The target is a carrier domain-containing protein from Actinomycetes.

Target sequence: MSDRKTQADIEDDLRKVIAEIFPHQQVELTSATPLFNGGLSLNSTQMIELTLAFETFYDIELEPELLTTENFATLGSLSELLEELLDDEVSPV

Starting binder, a nanobody, with residues numbered straight along the chain: QVQLQESGGGLVQAGGSLRLSCTTSGLTSSTRASSWFRQAPGEEREFVGAIRRLTGTTDYADSVKGRFTISRDNAKNTFYLQMNSLKTEDTAVYYCAAREERPSGNPEEYDYWGQGTQVTVSS

Here is the predicted structure of the unmutated complex.
């Protein structure tokens, strides 16, 4: 079994994080769920809260240039970014 | 349908520089790694470096670290290999490649390949 998190694993993690920091939120969270132009409809303060929460959850620091509308468009797109960020590969010789 | 096409190869003197381009079409959101390989006569294809689609993180073979740089221009569907301080041992056919997973140094794990461009470094 791989010890790396998949996109699906990260979506599950983010569902838990969102439920903890936004406990009254009732939007169904699927890969396609928008984070701010619909769906969760997060404002900029809530987006910062979400970012700090998942940075704490994963013990990472997200580079500012990755804070793009494309990367934060949906639960799925954010999870793809985090999958790529958390994954290390050593190139075989 | 995914297509990759290298350009920019040629003859260059040792110590010189050359920039290769890989123009892509048909790449989807499932494509995760864009990589450069090279093959010298009588040798296996060798990983040169890669760039990750979302983070732009790059990885390089030890033999080229500090001399080669991979970058991209998503508006042009193109990624690049800037080769500086070229050595005669850099002489090879250079290939661009792409796959739907993290970068790999193993050429057998890549699904999409260009046809190659010759780089010749003269002394």
């Amino acid at each position: 079994m791989s010890d790396r998190k998949t996109q699906a694993d990260i979506e599950d993690d983010l569902r838990k994080v969102i439920a903890e920091i936004f406990p009254h939120q009732q939007v169904e969270l699927t890969s396609a769920t928008p984070l701010f132009n619909g769906g969760l409809s997060l404002n900029s303060t809530q987006m910062i809260e979400l970012t700090l929460a998942f940075e704490t959850f994963y013990d990472i620091e997200l580079e500012p240039e990755l804070l793009t509308t494309e990367n934060f468009a949906t639960l799925g797109s954010l999870s793809e970014l985090l999958e790529e960020l958390l994954d290390d590969e050593v190139s075989p010789v | 349908q995914v297509q990759l096409q290298e350009s920019g190869g040629g003859l260059v003197q040792a110590g010189g520089s050359l920039r290769l381009s890989c123009t892509t079409s048909g790449l989807t959101s499932s494509t995760r790694a864009s990589s450069w390989f090279r093959q010298a006569p009588g040798e296996e294809r060798e990983f040169v470096g890669a760039i990750r689609r979302l983070t732009g993180t790059t990885d390089y073979a030890d033999s080229v670290k500090g001399r080669f740089t991979i970058s991209r221009d998503n508006a042009k569907n193109t990624f690049y290999l800037q080769m500086n301080s070229l050595k005669t041992e850099d002489t090879a056919v250079y290939y661009c490649a792409a796959r739907e997973e993290r970068p790999s140094g193993n050429p057998e794990e890549y699904d999409y390949w260009g046809q190659g461009t010759q780089v010749t470094v003269s002394s």

Every structure and every effect on binding described here is computed, read from a structure prediction model's own judgement of the interface, and none of it has been measured.

## Round 1: Thr55 to alanine

Q: In the computational model, does alanine in place of Thr55, in the binder's second CDR loop, tighten or loosen the complex with the target?

A: It tightens the predicted complex, and the mutation is carried forward. Thr55 makes two hydrogen bonds to the target's Glu84, one from its backbone and one from its side chain, and packs against Glu84 and Leu85. Ala55 keeps the backbone bond and the packing, and gives up only the side-chain bond. Elsewhere, the binder's Phe47 gains packing on Val90, while Arg53 loses a salt bridge with Glu80 and Arg102 its packing on Glu89. Perhaps the side-chain bond is worth little here, since a small nonpolar residue sits comfortably beside Leu85.

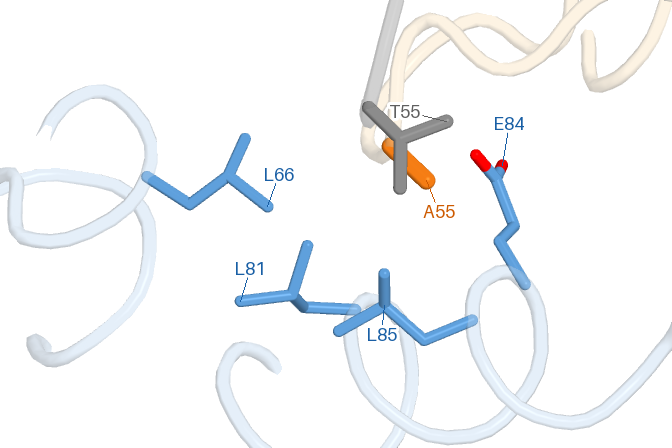
Alanine in place of Thr55, near target residues Leu66, Leu81, Glu84 and Leu85; the old side chain is gray, the new one orange and the target's residues blue. Here and below, any dashes link polar atoms that lie close in one sampled model; the text follows the consensus of the predictions, so the two can differ.

## Round 2: Arg52 to lysine

Q: True or false: with lysine in place of Arg52, also in the second CDR loop, the binder is predicted to bind the target less tightly than the running best does.

A: True, and by a wide margin, so Arg52 stays. In the running best its side chain packs on the target's Glu84 and hydrogen-bonds to the backbone of Asp87 and Glu89. With Lys52 the model finds no placement it trusts, so there are no new contacts to compare. Lysine keeps the positive charge, which suggests that charge alone is not enough; arginine can form more hydrogen bonds at once.

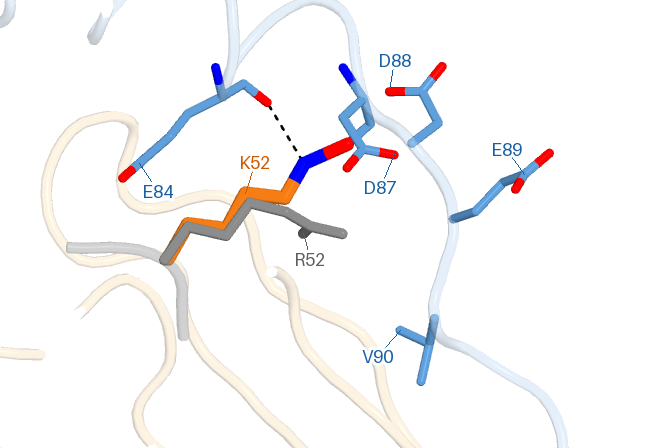
Lysine in place of Arg52, near target residues Glu84, Asp87, Asp88, Glu89 and Val90.

## Round 3: Ser29 to phenylalanine

Q: Does phenylalanine in place of Ser29, in the first CDR loop, leave the binder's predicted affinity intact?

A: No, predicted affinity drops, and Ser29 is kept. Yet neither the small, polar serine nor the large, aromatic phenylalanine holds a steady contact with the target, and no other contact is seen to change. The contacts therefore don't explain the loss. It is a useful reminder that a residue can matter to a prediction without visibly touching its partner.

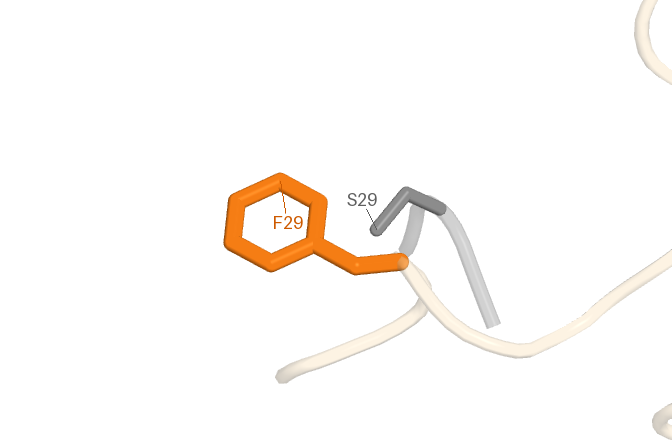
Phenylalanine in place of Ser29, with no target residue close enough to be drawn.

## Round 4: Leu54 to methionine

Q: Does methionine in place of Leu54, in the second CDR loop, cost us anything in predicted binding to the target?

A: No cost; predicted binding holds at about the same level, and the running best keeps Leu54. That leucine packs on the target's Glu80, Leu81 and Glu84, and its backbone hydrogen-bonds to Glu84. Met54 does all of this and also reaches Asn71 and Ser77. Around it, Arg32 packs on Glu80, Arg53 regains its salt bridge with Glu80, and Arg52 swaps a hydrogen bond to the backbone of Asp87 for a salt bridge with that residue. The two side chains are similar in size and both nonpolar, which probably explains why so little changes overall.

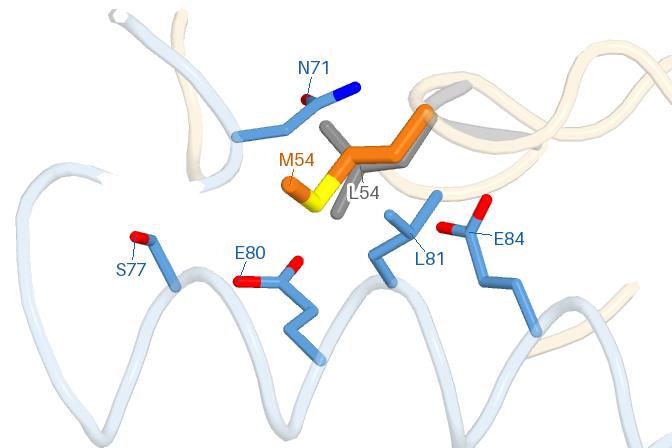
Methionine in place of Leu54, near target residues Asn71, Ser77, Glu80, Leu81 and Glu84.

## Round 5: Gly105 to arginine

Q: In the computational model, does arginine in place of Gly105, in the third CDR loop, tighten or loosen the complex?

A: It loosens the predicted complex severely, and Gly105 remains. The glycine joins the target through a hydrogen bond between its own backbone and that of Ser91. Once Arg105 is in place, the model no longer settles on a believable arrangement. Glycine has no side chain at all, so a likely reason is that one as long as arginine's is hard to fit in where the two backbones meet.

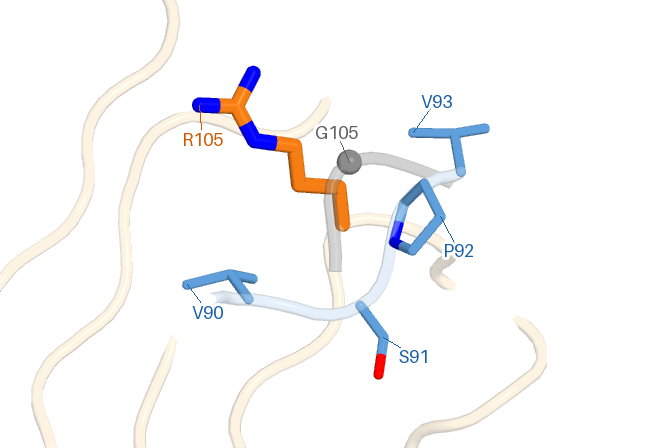
Arginine in place of Gly105, near target residues Val90, Ser91, Pro92 and Val93.

## Round 6: Arg32 to phenylalanine

Q: True or false: with phenylalanine in place of Arg32, in the first CDR loop, the binder is predicted to bind less tightly than the running best.

A: True, and the predicted loss is large, so Arg32 stays. It forms salt bridges with two acidic residues of the target, Glu80 and Glu83. For the Phe32 version the model offers no reliable pose. Phenylalanine is uncharged and cannot form a salt bridge, so the loss of positive charge facing this acidic surface is the probable cause.

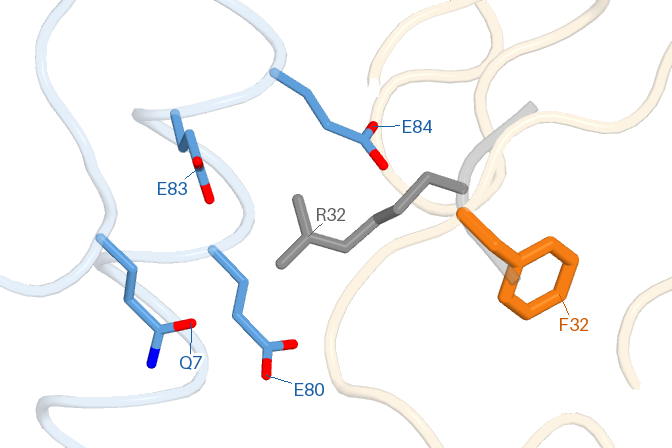
Phenylalanine in place of Arg32, near target residues Gln7, Glu80, Glu83 and Glu84.

## Round 7: Pro103 to glycine

Q: Does glycine in place of Pro103, in the third CDR loop, leave the predicted affinity intact?

A: No, predicted affinity falls sharply, and Pro103 is retained. The proline packs on the target's Val90 and shares a backbone-to-backbone hydrogen bond with Ser91. With Gly103 the modelled interface is too uncertain to read. Glycine brings no side chain to cover the nonpolar Val90, which may well be part of the trouble.

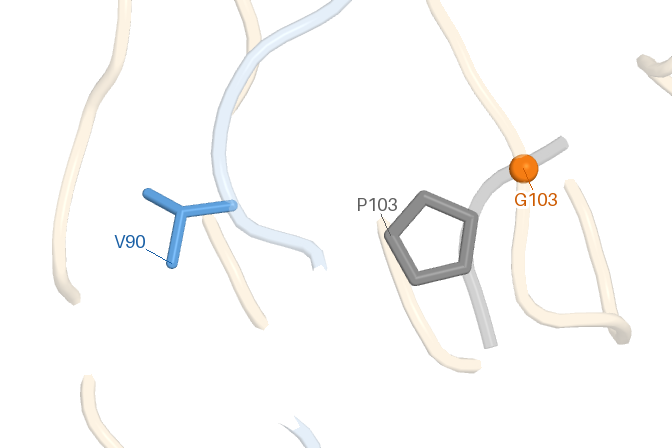
Glycine in place of Pro103, near target residue Val90.

## Round 8: Pro103 to methionine

Q: Does methionine in place of the same Pro103 cost us anything in predicted binding?

A: No, it gains predicted binding, and Met103 joins Ala55 in the running best. It still packs on the target's Val90, but its backbone now hydrogen-bonds to Arg4 instead of Ser91. Nearby, Arg32 gains packing on Glu80 and a salt bridge with Glu84, and Arg52 packs on Asp87. There are losses too: Arg52 gives up its bond to the backbone of Glu89, Gly105 its bond to Ser91, and Asn106 its packing on Val93. Plausibly, a sizeable nonpolar side chain suits the spot beside Val90.

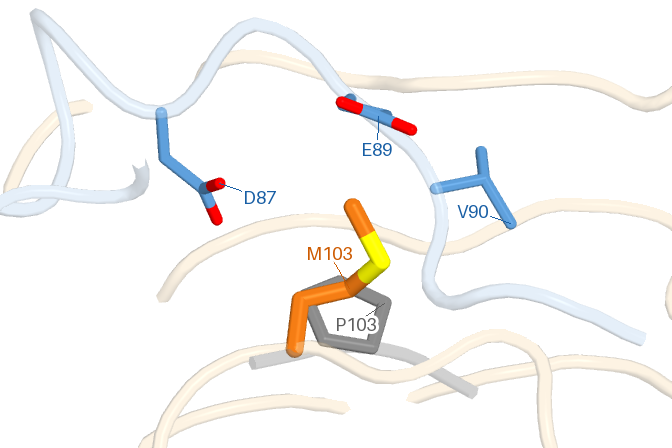
Methionine in place of Pro103, near target residues Asp87, Glu89 and Val90.

## Round 9: Arg102 to tryptophan

Q: In the computational model, does tryptophan in place of Arg102, in the third CDR loop, tighten or loosen the complex?

A: It loosens the predicted complex greatly, and Arg102 stays. That arginine has a salt bridge with the target's Glu83 and a side-chain hydrogen bond to the backbone of Lys5, although it also lies against Arg4, which carries the same charge. Trp102 packs on Arg4, Glu83 and Glu84 but makes neither polar link. Arg32 also loses its packing on Glu80, and Met103 its bond to Arg4. It seems that aromatic bulk does not make up for lost polar contacts among these charged residues.

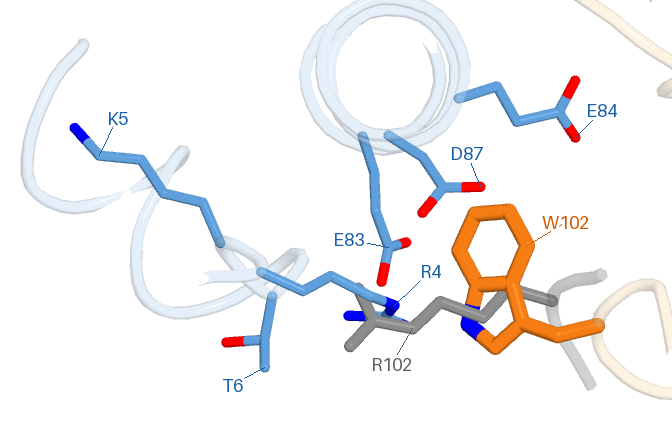
Tryptophan in place of Arg102, near target residues Arg4, Lys5, Thr6, Glu83, Glu84 and Asp87.

## Round 10: Arg102 to glutamine

Q: True or false: with glutamine in place of Arg102, the binder is predicted to bind less tightly than the running best.

A: False; predicted binding is roughly equal, and the running best keeps Arg102. Gln102 gives up the salt bridge with the target's Glu83 but hydrogen-bonds to both Glu83 and Arg4, and it packs on those two and on Asp87. Glutamine is polar without being charged, so it probably trades a strong attraction to Glu83 for relief from the like charge of Arg4.

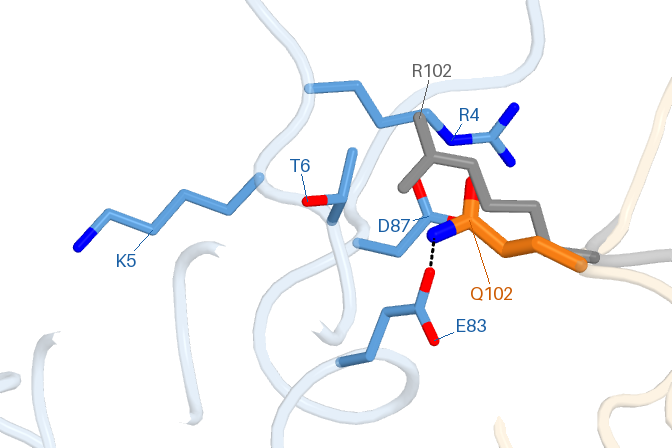
Glutamine in place of Arg102, near target residues Arg4, Lys5, Thr6, Glu83 and Asp87.

## Round 11: four mutations across three loops

Q: Do valine in place of Arg32, tyrosine in place of Leu54, asparagine in place of Arg102 and aspartate in place of Gly105, made together, leave the predicted affinity intact?

A: No, predicted affinity drops steeply, and none of the four is kept. Before them, Arg32 has salt bridges with the target's Glu80, Glu83 and Glu84, Leu54 packs on Glu80, Leu81 and Glu84, Arg102 pairs with Glu83, and Gly105 just grazes Val90. Afterwards no dependable pose remains. Losing the charge of Arg32 is a reasonable suspect, but the round cannot divide the blame.

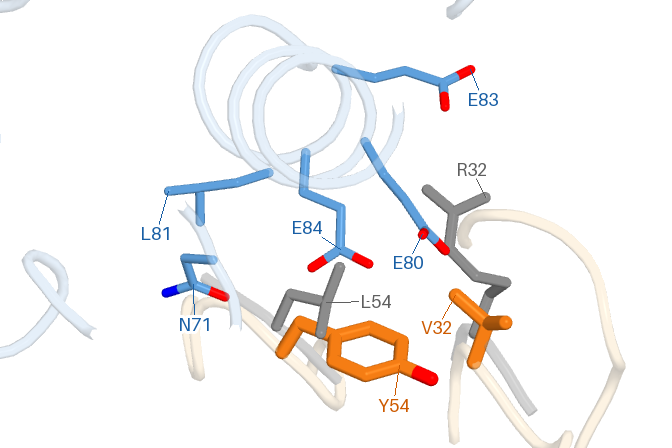
Valine in place of Arg32 and tyrosine in place of Leu54, laid onto the earlier design's pose near target residues Asn71, Glu80, Leu81, Glu83 and Glu84.

## Round 12: Thr57 to leucine

Q: Does leucine in place of Thr57, in the second CDR loop, cost us anything in predicted binding?

A: Yes, a great deal of predicted binding is lost, and Thr57 stays. This is surprising, because the threonine has only slight contact with the target's Glu84 and Leu85. The Leu57 version gives no trustworthy pose. Leucine is larger and lacks threonine's polar group, but contacts this sparse don't explain so large a fall.

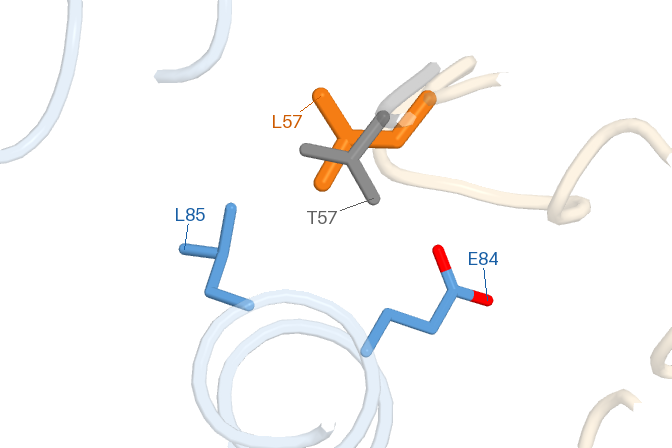
Leucine in place of Thr57, near target residues Glu84 and Leu85.

## Round 13: four mutations in the second and third loops

Q: In the computational model, do glycine in place of Arg52, methionine in place of Ala55, glutamate in place of Asp59 and serine in place of Arg102 together tighten or loosen the complex?

A: They loosen the predicted complex badly, and all four are dropped. In the running best, Arg52 packs on the target's Glu84 and Asp87 and has a salt bridge with Asp87. Ala55 lies against Glu84 and Leu85, Asp59 is only marginally in contact with Glu89 and Val90, and Arg102 pairs with Glu83. The model cannot place the new version with confidence. Glycine removes the whole side chain of Arg52, which may weigh heavily, though nothing here isolates it.

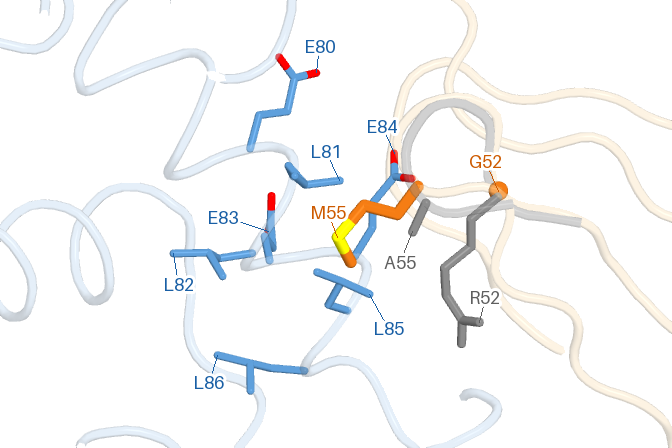
Glycine in place of Arg52 and methionine in place of Ala55, laid onto the earlier design's pose near target residues including Glu80, Glu84, Leu85 and Leu86.

## Round 14: another four together

Q: True or false: with tyrosine in place of Arg52, leucine in place of Arg53, glycine in place of Ala55 and aspartate in place of Gly105, the binder is predicted to bind less tightly than the running best.

A: True, much less tightly, and the running best is unchanged. Two positive charges disappear: Arg52, which pairs with the target's Asp87, and Arg53, which pairs with Glu80. Aspartate adds a negative one. Against so acidic a surface that shift in charge is probably unfavorable, but the model gives no firm pose, and the separate effects stay unknown.

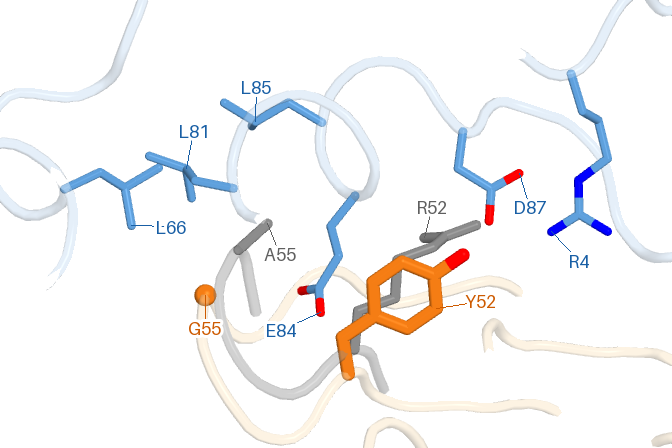
Tyrosine in place of Arg52 and glycine in place of Ala55, laid onto the earlier design's pose near target residues including Arg4, Glu84, Leu85 and Asp87.

## Round 15: Arg52 to histidine

Q: Does histidine in place of Arg52 leave the predicted affinity intact?

A: No, predicted affinity drops, though less drastically than with lysine, and Arg52 stays. His52 still packs on the target's Glu84 and Asp87, and its side chain hydrogen-bonds to Asp87 and to the backbone of Glu84. Arg32 and Thr57 even pick up extra contacts with the target. What goes is the salt bridge with Asp87. Histidine is mostly uncharged at neutral pH, so a weaker attraction to Asp87 is the likely reason.

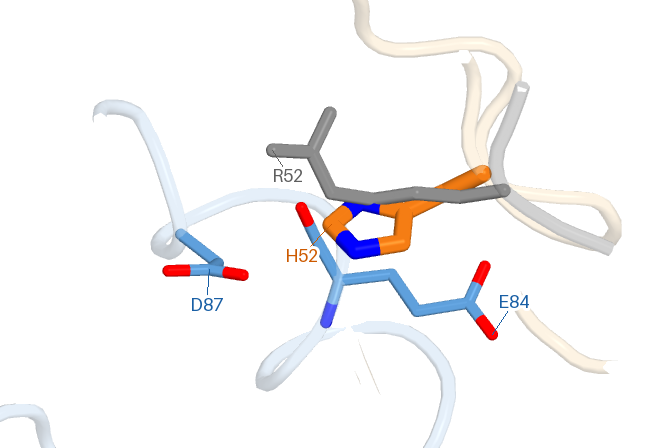
Histidine in place of Arg52, near target residues Glu84 and Asp87.

## Round 16: four neighbors and near-neighbors

Q: Do glutamine in place of Arg53, lysine in place of Leu54, phenylalanine in place of Ala55 and alanine in place of Ser104 cost us anything in predicted binding?

A: Yes, much of it is lost, and none of the four is carried forward. Arg53 has a salt bridge with the target's Glu80, Leu54 packs on Glu80, Leu81 and Glu84, and Ala55 lies against Glu84 and Leu85; Ser104 has no steady contact. No convincing pose survives the change. Phenylalanine is far bulkier than alanine and may crowd its spot, but the four cannot be separated.

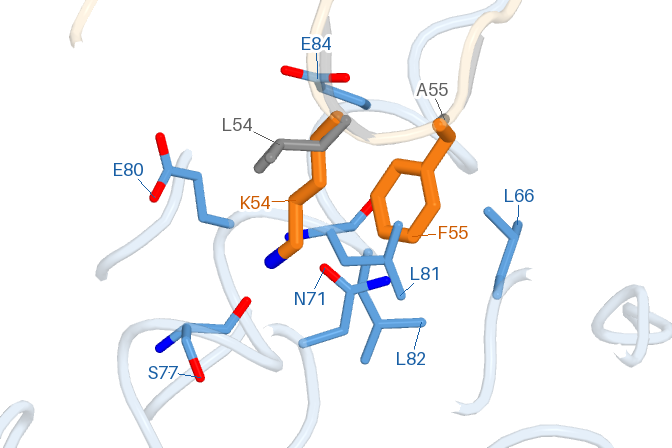
Lysine in place of Leu54 and phenylalanine in place of Ala55, laid onto the earlier design's pose near target residues including Asn71, Ser77, Glu80 and Glu84.

## Round 17: Leu54, Glu100, Arg102 and Gly105

Q: In the computational model, do arginine in place of Leu54, threonine in place of Glu100, asparagine in place of Arg102 and threonine in place of Gly105 together tighten or loosen the complex?

A: They tighten the predicted complex, and all four enter the running best. Arg54 keeps its predecessor's packing on the target's Glu80, Leu81 and Glu84 and its backbone bond to Glu84. It adds a salt bridge with Glu80, side-chain hydrogen bonds to Asn71 and to the backbone of Glu70, and packing on Ser77. Asn102 gives up the salt bridge with Glu83 but packs on it and hydrogen-bonds to Asp87. Thr100 and Thr105 have no steady contact, and Arg53 loses its salt bridge with Glu80. Arg54's positive charge among acidic residues probably helps, though the credit belongs to the group.

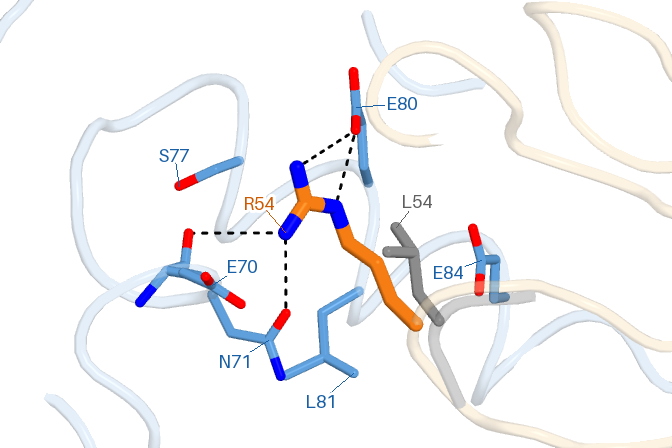
Arginine in place of Leu54, near target residues Glu70, Asn71, Ser77, Glu80, Leu81 and Glu84.

## The overall best

The design from Round 17 is the overall best, and its predicted binding is far stronger than the starting binder's. The model is moderately confident in its interface. It carries Arg54, Ala55, Thr100, Asn102, Met103 and Thr105.

Final sequence: QVQLQESGGGLVQAGGSLRLSCTTSGLTSSTRASSWFRQAPGEEREFVGAIRRRAGTTDYADSVKGRFTISRDNAKNTFYLQMNSLKTEDTAVYYCAARTENMSTNPEEYDYWGQGTQVTVSS

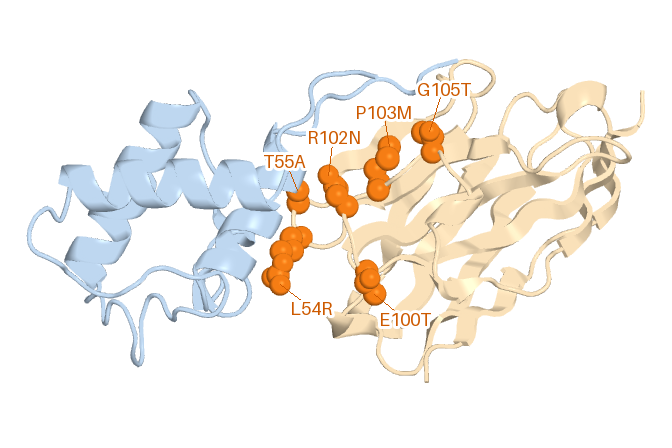
The whole final complex, with the target pale blue, the binder pale orange, and the side chains that differ from the start shown as orange spheres.

## What this target wants from a binder

The predictions favor positive charge set against the target's acidic residues, above all Glu80, Glu83, Glu84 and Asp87. Arg32 and Arg52 have the clearest support: phenylalanine at 32 and lysine at 52 each do great harm alone, and histidine at 52 does some. Arg53 is less certain, since it changes only in groups.

Position 54 needs a side chain with reach. Leucine and methionine serve about equally, and arginine does well in company, while tyrosine and lysine appear only in groups that fail. At 55, small alanine is favored over threonine; glycine, methionine and phenylalanine there are never tested alone.

Position 102 favors a polar side chain over tryptophan. Glutamine matches arginine, while asparagine appears in one group that fails and one that succeeds. Position 103 favors methionine against Val90, and glycine is best avoided. At 105, arginine is to be avoided, threonine is tolerated in the best design, and aspartate remains suspect but unproven. Ser29 and Thr57 are best left alone, even though their contacts don't show why.